# Reading the interface of a minibinder for FlbT

The target is the flagellar protein FlbT from an unclassified Geobacter: MSLKLHLKPYEKIILGGAVIKCGGTPVNFIVENNSVAILRQKDIMTEAGATTPARRIYFILQLMYIDNDARSPKYLEAFAELEQEMAAAAPSSRRYFVEIRDCIASGRLYKALKTAQELIGYEGQLVAQADKGLTTPASHQPAFGAPLASAVSP

The starting minibinder has 70 residues: DLVEELEGSEENRERYVRLMRRVAAEFATPKGRYELLQRLGSKRIVKEVYKAKEITEEEMAALKRAAKAE

Modelled complex:
């Protein structure tokens, strides 16, 4: 199975174990095998962005995906530790973790990341609703992968 | 309803606040960030993530020129 990719000028992507930056002209190419991680710049989270429990889940899953190692004890232990604490404190988050664990078990790590994006959005809603008793940074959580100024998208 | 969540239990609300604070505090200092990254054990991948996300001043200028040319 192959995947066709289109990169805009200067767009970065993680592909396998490499960081690739498109030059000044757009490029199309084909990744002919499906065993490599592919993450566009907008979907990448640094640890500086992993400032909430849900964002930390995304960060851990991202590492599993890029490392292509969903069986690593260190990733699984870090994931399970947060999962247990989040689910105990926020039982409604369990539906996200059921889906994420199914994705991990079936090797669909990119889909696990997409589900974690949904969990991040849900966490933001939960925090906003509970603002009367919490000192929350409701306005300090930008979307991860915030767009670059003057991006080429129209 | 962070707590029903959030609404079912004040104890659960307090648990989530403590979890939020712990996660945030792990990144409060450069030492804390370094220790977390060592625990997760993937210096190579963290470097790849940072390189893919980083925007230099030269890259920003090039993006501005490309956007203007469109």
């Amino acid at each position: 199975m192959s995947l066709k990719l289109h990169l805009k000028p200067y767009e970065k992507i993680i592909l396998g174990g490499a960081v690739i930056k498109c030059g000044g002209t757009p490029v199309n190419f084909i990744v002919e095998n499906n065993s490599v991680a592919i993450l566009r710049q907008k979907d990448i989270m640094t640890e500086a962005g992993a400032t909430t429990p849900a964002r930390r889940i995304y960060f851990i899953l991202q590492l599993m995906y890029i490392d292509n190692d969903a069986r690593s004890p260190k990733y699984l232990e870090a994931f399970a530790e947060l999962e247990q604490e989040m689910a105990a404190a926020a039982p409604s988050s369990r539906r996200y973790f059921v889906e994420i664990r199914d994705c991990i078990a079936s090797g669909r790590l990119y889909k696990a990341l997409k589900t974690a994006q949904e969990l991040i959005g849900y966490e933001g809603q939960l925090v906003a609703q509970a603002d009367k008793g919490l000192t929350t940074p409701a306005s300090h959580q930008p979307a991860f992968g915030a767009p670059l100024a003057s991006a080429v998208s129209p | 309803d962070l707590v029903e969540e959030l609404e079912g239990s004040e104890e659960n609300r307090e648990r989530y606040v403590r979890l939020m604070r712990r996660v945030a505090a792990e990144f409060a200092t450069p030492k804390g960030r370094y220790e977390l990254l060592q625990r997760l054990g993937s210096k190579r991948i963290v470097k790849e993530v940072y390189k893919a996300k980083e925007i230099t001043e030269e890259e920003m200028a090039a993006l501005k020129r490309a956007a203007k040319a469109e």

The site is largely helical. It offers nonpolar surface around target P53, A90 and L126, and again around F59, L63 and I66, with charged residues such as E47, R56 and E85 alongside. All structures here are predicted, and every verdict on binding is computed from their interfaces rather than measured.

## 1. R33Y

Q: Binder R33, in helix 3, only grazes target E47. What happens with tyrosine there?

A: The design comes out behind in the prediction, so the starting sequence remains the current lead. The model cannot place it reliably. Losing a positive charge near E47 may matter, but no contacts are available to confirm that.

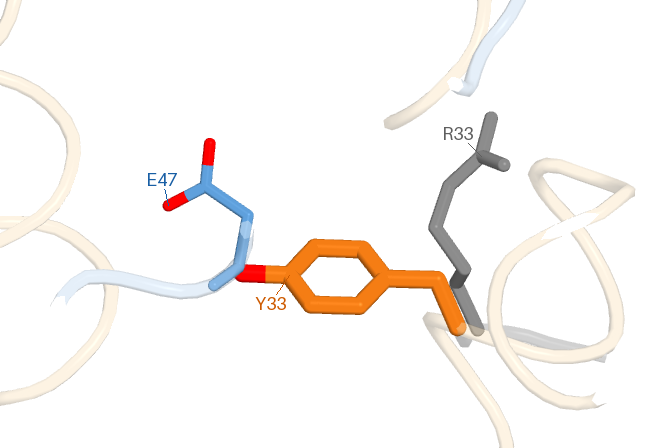
R33Y beside target E47, with the old side chain in gray, the new one in orange and target residues in blue. The close-ups each come from a single predicted structure, whose polar contacts are dashed; only those that persist from model to model count as bonds in the text.

## 2. V23M and I55L

Q: Binder V23, in helix 2, nestles against target T51, T52, P53 and R56, and its backbone hydrogen-bonds to R56. Binder loop residue I55 brushes target Q41. How do methionine at 23 and leucine at 55 fare?

A: The pair is predicted to weaken binding and is dropped. No dependable pose emerges. Methionine may be too long for the valine's niche, though the two effects cannot be separated.

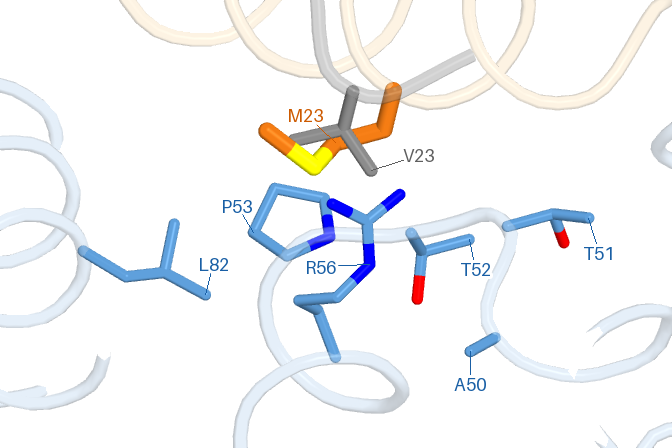
V23M among target A50, T51, T52, P53, R56 and L82.

## 3. V49I and K53R

Q: In binder helix 4, V49 and K53 both rest on target I44 and T46, and K53 hydrogen-bonds to the backbone of Q41 and I44. What do isoleucine and arginine change?

A: This design is more likely to bind, by the model, and becomes the current lead. Both residues still touch target I44 and T46, while I49 also reaches target I66 and R53 bonds to the backbone of target F144. Isoleucine's extra carbon plausibly fills a nonpolar gap, but either mutation could be responsible.

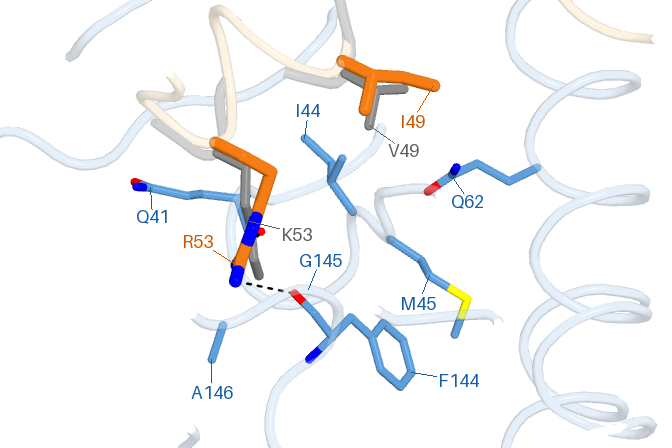
V49I and K53R with target Q41, I44, Q62 and F144.

## 4. I45P and R53E

Q: In the same helix, binder I45 contacts target I66 and D67, while binder R53 meets target I44, T46 and the F144 backbone. What follows from proline and glutamate?

A: The design is far less likely to bind, by the model, and is discarded. Its pose is uncertain. Proline may distort the helix, and glutamate cannot donate hydrogen bonds to backbone carbonyls, so both could contribute.

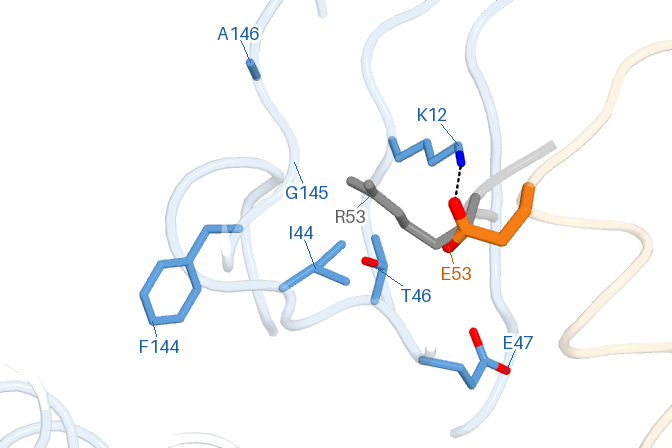
R53E near target K12, I44, T46, E47 and F144.

## 5. E7F

Q: Binder E7, in helix 1, hydrogen-bonds to target Q129. What if phenylalanine takes its place?

A: The mutation is computed to be favorable and is carried forward. The ring lies against target A90, L126, Q129 and A130, and neighboring binder L6 gains contact with target Y122 and a backbone hydrogen bond to S92. Covering this mostly nonpolar patch probably outweighs the lost polar bond.

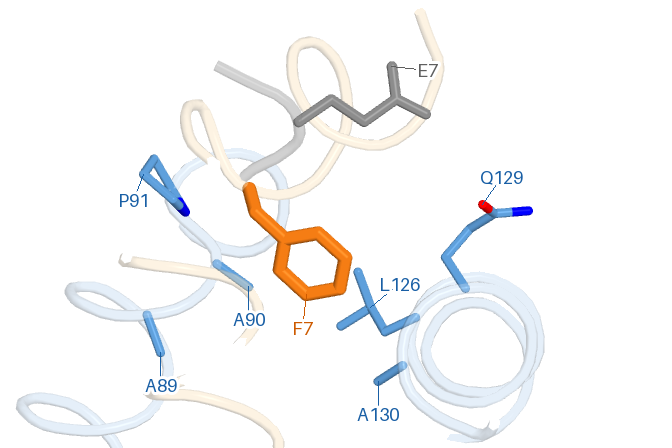
E7F with target A90, L126, Q129 and A130, the old binder laid onto the new pose.

## 6. Y50K and R53M

Q: In helix 4, binder Y50 touches and hydrogen-bonds to target E47. Binder R53 lies along target I44 and T46, here bonding to the backbone of Q41 and A146. How do lysine and methionine compare?

A: Predicted binding is about the same, and the current lead stays. K50 forms a salt bridge with target E47, while M53 leans on target Q41, I44 and T46. The new contacts may roughly repay the lost hydrogen bonds.

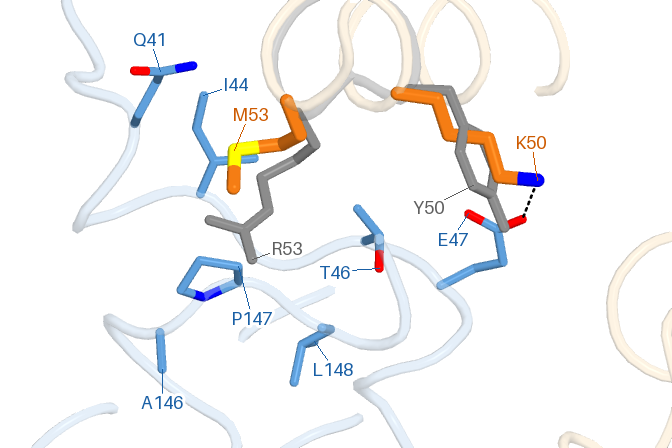
Y50K and R53M with target Q41, I44, T46, E47 and A146.

## 7. F27A

Q: Binder F27, in helix 2, presses against target E47, A50 and R56. What does trimming it to alanine do?

A: It is predicted to strengthen binding, and A27 joins the current lead. Alanine touches target T51, while binder R39 gains a salt bridge to target E81 and binder E48 meets target G17. The bulky ring may fit poorly between charged residues, so removing it could let the helices settle differently.

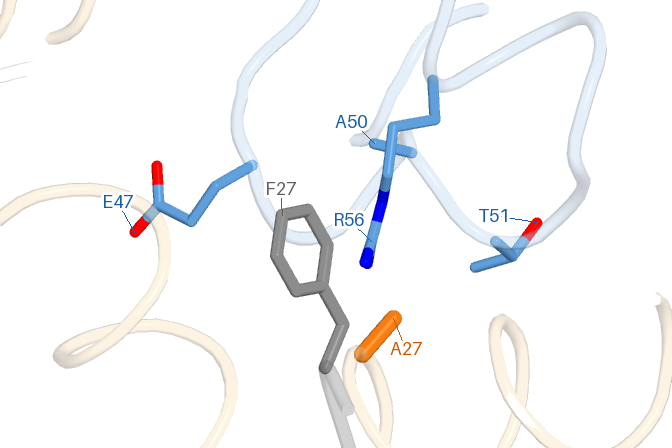
F27A beside target E47, A50, T51 and R56.

## 8. R22V and L36M

Q: Binder R22, in helix 2, forms a salt bridge with target E85, and binder L36, in helix 3, sits against target F59. What happens with valine and methionine?

A: The combination is computed to be unfavorable and is not kept. V22 has no lasting target contact, and M36 meets target E47 and R56 instead of F59. Binder R39 also loses its bridge to target E81 and approaches positively charged R56. Poorer charge pairing is a likely cause, though neither mutation is tested alone.

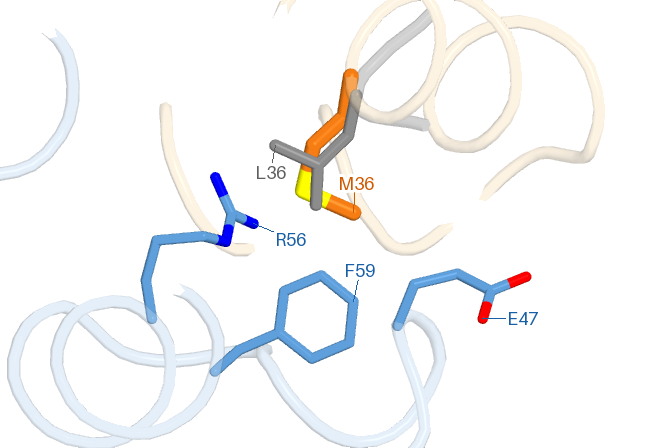
L36M with target E47, R56 and F59.

## 9. M60Y

Q: Binder M60, in helix 5, makes no consistent contact with the target. Does tyrosine alter the picture?

A: The design comes out level in the prediction, so methionine stays. Y60 finds no stable partner either, which suggests that this position lies outside the working interface.

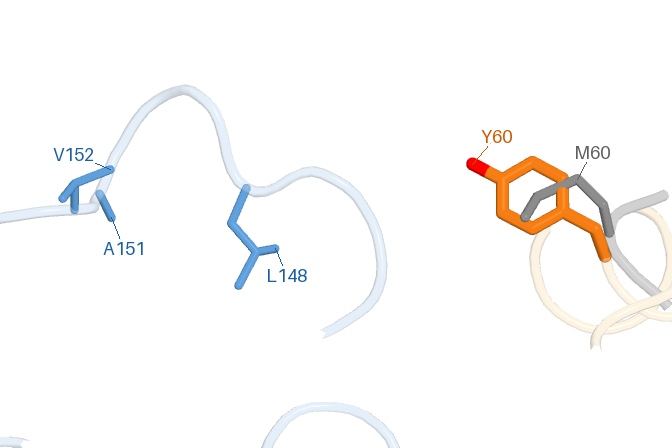
M60Y with target L148, A151 and V152.

## 10. I45P and E48I

Q: In helix 4, binder I45 touches target I66 and D67, and binder E48 touches target G17 and V19. How does proline at 45 fare with isoleucine at 48?

A: The design falls behind the current lead in the prediction. The binder shifts: P45 has no steady partner, I48 meets target A151 and V152, and binder F7 loses target A130. Proline lacks the backbone hydrogen that helices use for bonding. Its presence here and in design 4 makes it suspect, although it never appears alone.

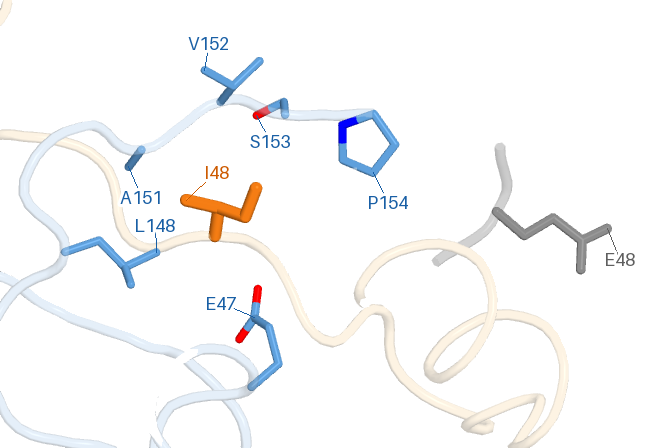
E48I with target L148, A151 and V152, the old binder laid onto the new pose.

## 11. F7V

Q: Binder F7 spans target A90, L126, Q129 and A130. What does a smaller nonpolar residue, valine, do in this helix 1 position?

A: It is predicted to weaken binding, so F7 stays. V7 reaches only target Q129, and binder L6 loses its backbone bond to target S92. Nonpolar character alone seems insufficient, since covering the patch probably takes the ring's breadth.

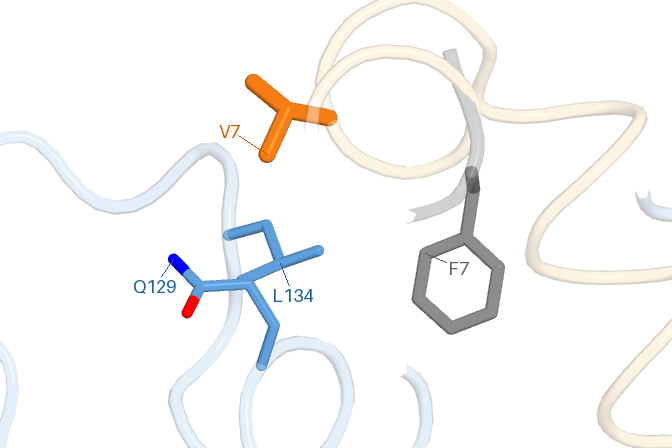
F7V with target Q129 and L134, the old binder laid onto the new pose.

## 12. L37K

Q: Binder L37, in helix 3, lies against target E47 and F59. How does lysine suit these acidic and aromatic neighbors?

A: The design is less likely to bind, by the model, and L37 is retained. K37 merely skims target E47, forming no salt bridge, while binder L36 and L40 lose target F59 and L63, respectively. The charge appears to disrupt a nonpolar cluster without earning a partner.

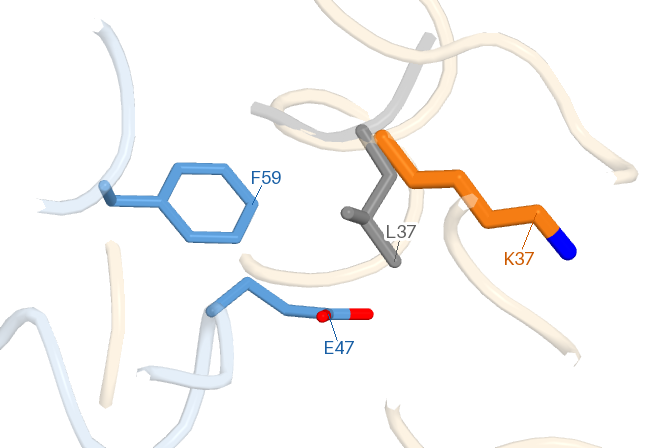
L37K beside target E47 and F59.

## 13. I45A and E54G

Q: Binder I45, in helix 4, contacts target I66 and D67, and binder loop residue E54 bonds through its backbone to target K12. What comes of alanine and glycine?

A: This design comes out ahead in the prediction and becomes the current lead. A45 tucks against target L63 and I66, while G54 hardly meets K12. Binder S42 gains hydrogen bonds to target D67 and Y75, and binder L40 reaches target I60. Small, helix-friendly alanine may permit a closer fit, though a more flexible loop could also contribute.

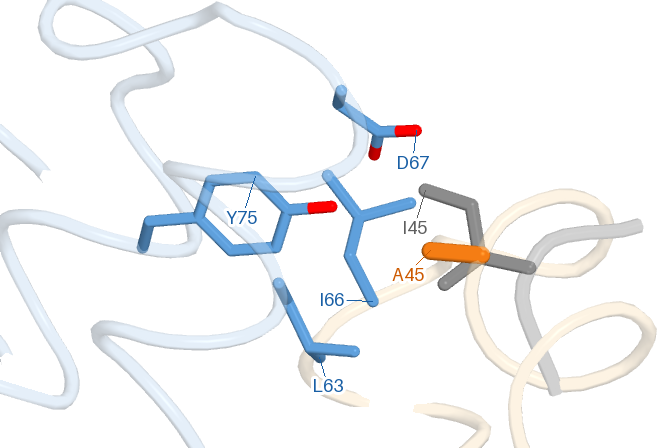
I45A among target L63, I66, D67 and Y75.

## 14. A27K

Q: Binder A27, in helix 2, touches target T51. What is the effect of a long, positively charged lysine?

A: The mutation is computed to be unfavorable, and alanine stays. K27 still touches T51, but helix 3 contacts change: binder R33 gains a salt bridge to target E47, while binder L37 loses target F59 and binder R39 loses target A78. Taken with phenylalanine, this suggests that bulk at 27 disturbs the neighboring helix's fit.

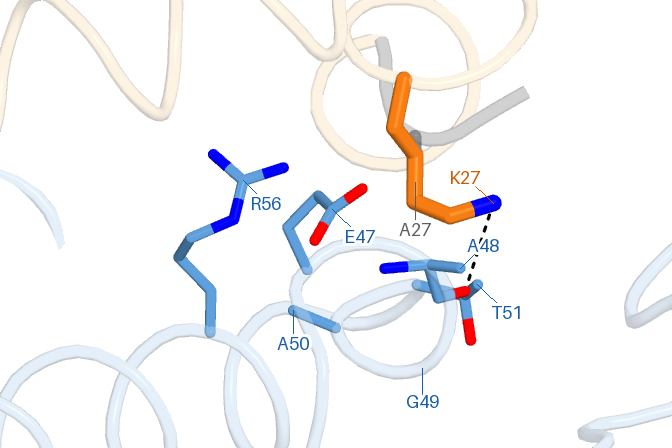
A27K near target E47, A48, T51 and R56.

## 15. R53I

Q: Binder R53, in helix 4, lies along target I44, T46 and G145 and hydrogen-bonds to the backbone of Q41 and I44. How does isoleucine compare?

A: Predicted binding is essentially unchanged, and the current lead keeps arginine. I53 retains target I44 and G145 without the hydrogen bonds, and binder I55 picks up target L148. As with methionine earlier, nonpolar contact seems able to substitute here.

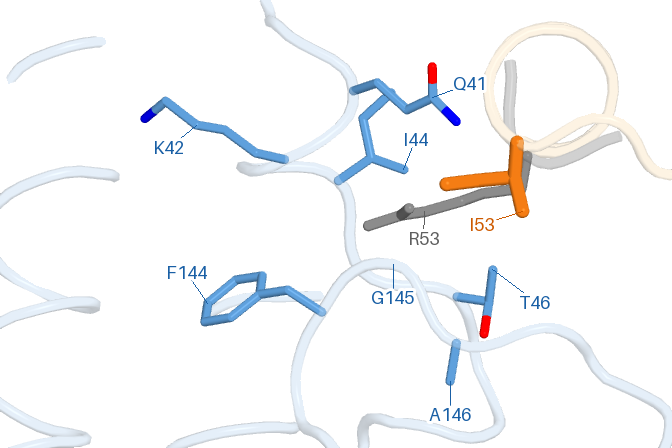
R53I with target Q41, I44, T46 and G145.

## 16. V17L

Q: Binder V17, in helix 2, rests on target A130. What does the slightly longer leucine do?

A: The two designs are about equally likely to bind, by the model, so valine stays. L17 touches the same target residue, with small contact changes elsewhere along the helix. The added carbon apparently finds little more to cover.

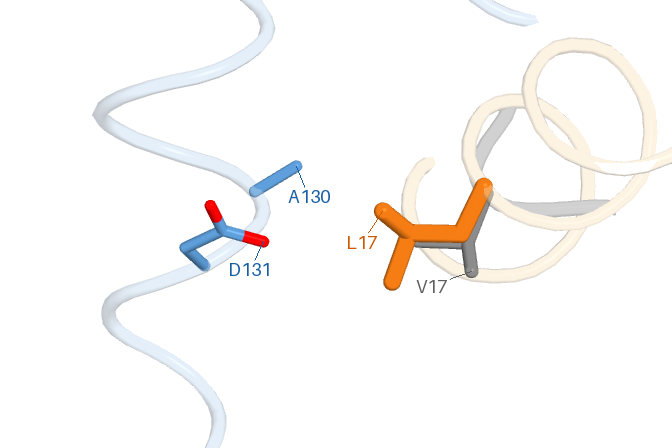
V17L beside target A130 and D131.

## What FlbT wants from a binder

The best of the series is design 13, which carries E7F, F27A, I45A, V49I, K53R and E54G. It is far more likely to bind than the starting sequence, by the model, and its interface is predicted with confidence.

Its sequence is: DLVEELFGSEENRERYVRLMRRVAAEAATPKGRYELLQRLGSKRAVKEIYKARGITEEEMAALKRAAKAE

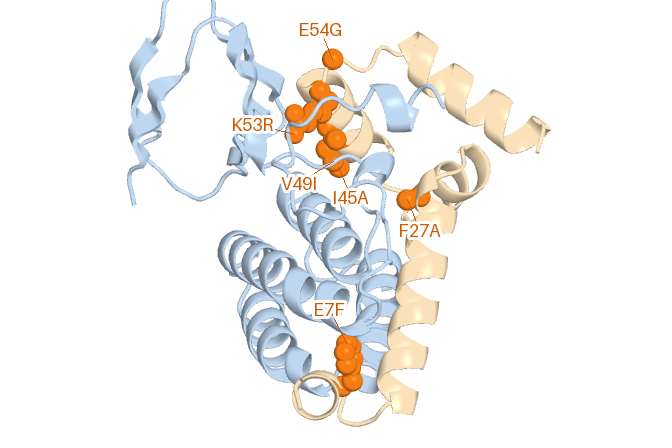
The whole final complex, with the target in pale blue, the binder in pale orange and side chains that differ from the start as orange spheres.

The predictions favor broad nonpolar coverage. A large ring at binder position 7 suits the patch around target A90 and L126. Binder Y16, L19, M20 and V23 continue across target M86 and P53, and leucines at 36, 37 and 40 surround target F59. Alanine is preferred at binder 27. Binder A45 and I49 both meet target I66, although each is supported only as part of a paired change.

Polar partners frame this surface in the model: binder R21, R22 and R39 pair with target D131, E85 and E81, binder E26 pairs with target R56, and binder S42 bonds to target D67 and Y75. There is latitude for leucine at binder 17, isoleucine at 53 and tyrosine at 60.

The predictions disfavor valine in place of the ring at binder 7, bulky side chains at 27, tyrosine at 33 and lysine at 37. Paired mutations also argue, less directly, against proline at 45, a longer side chain at 23 and giving up the salt bridge at 22.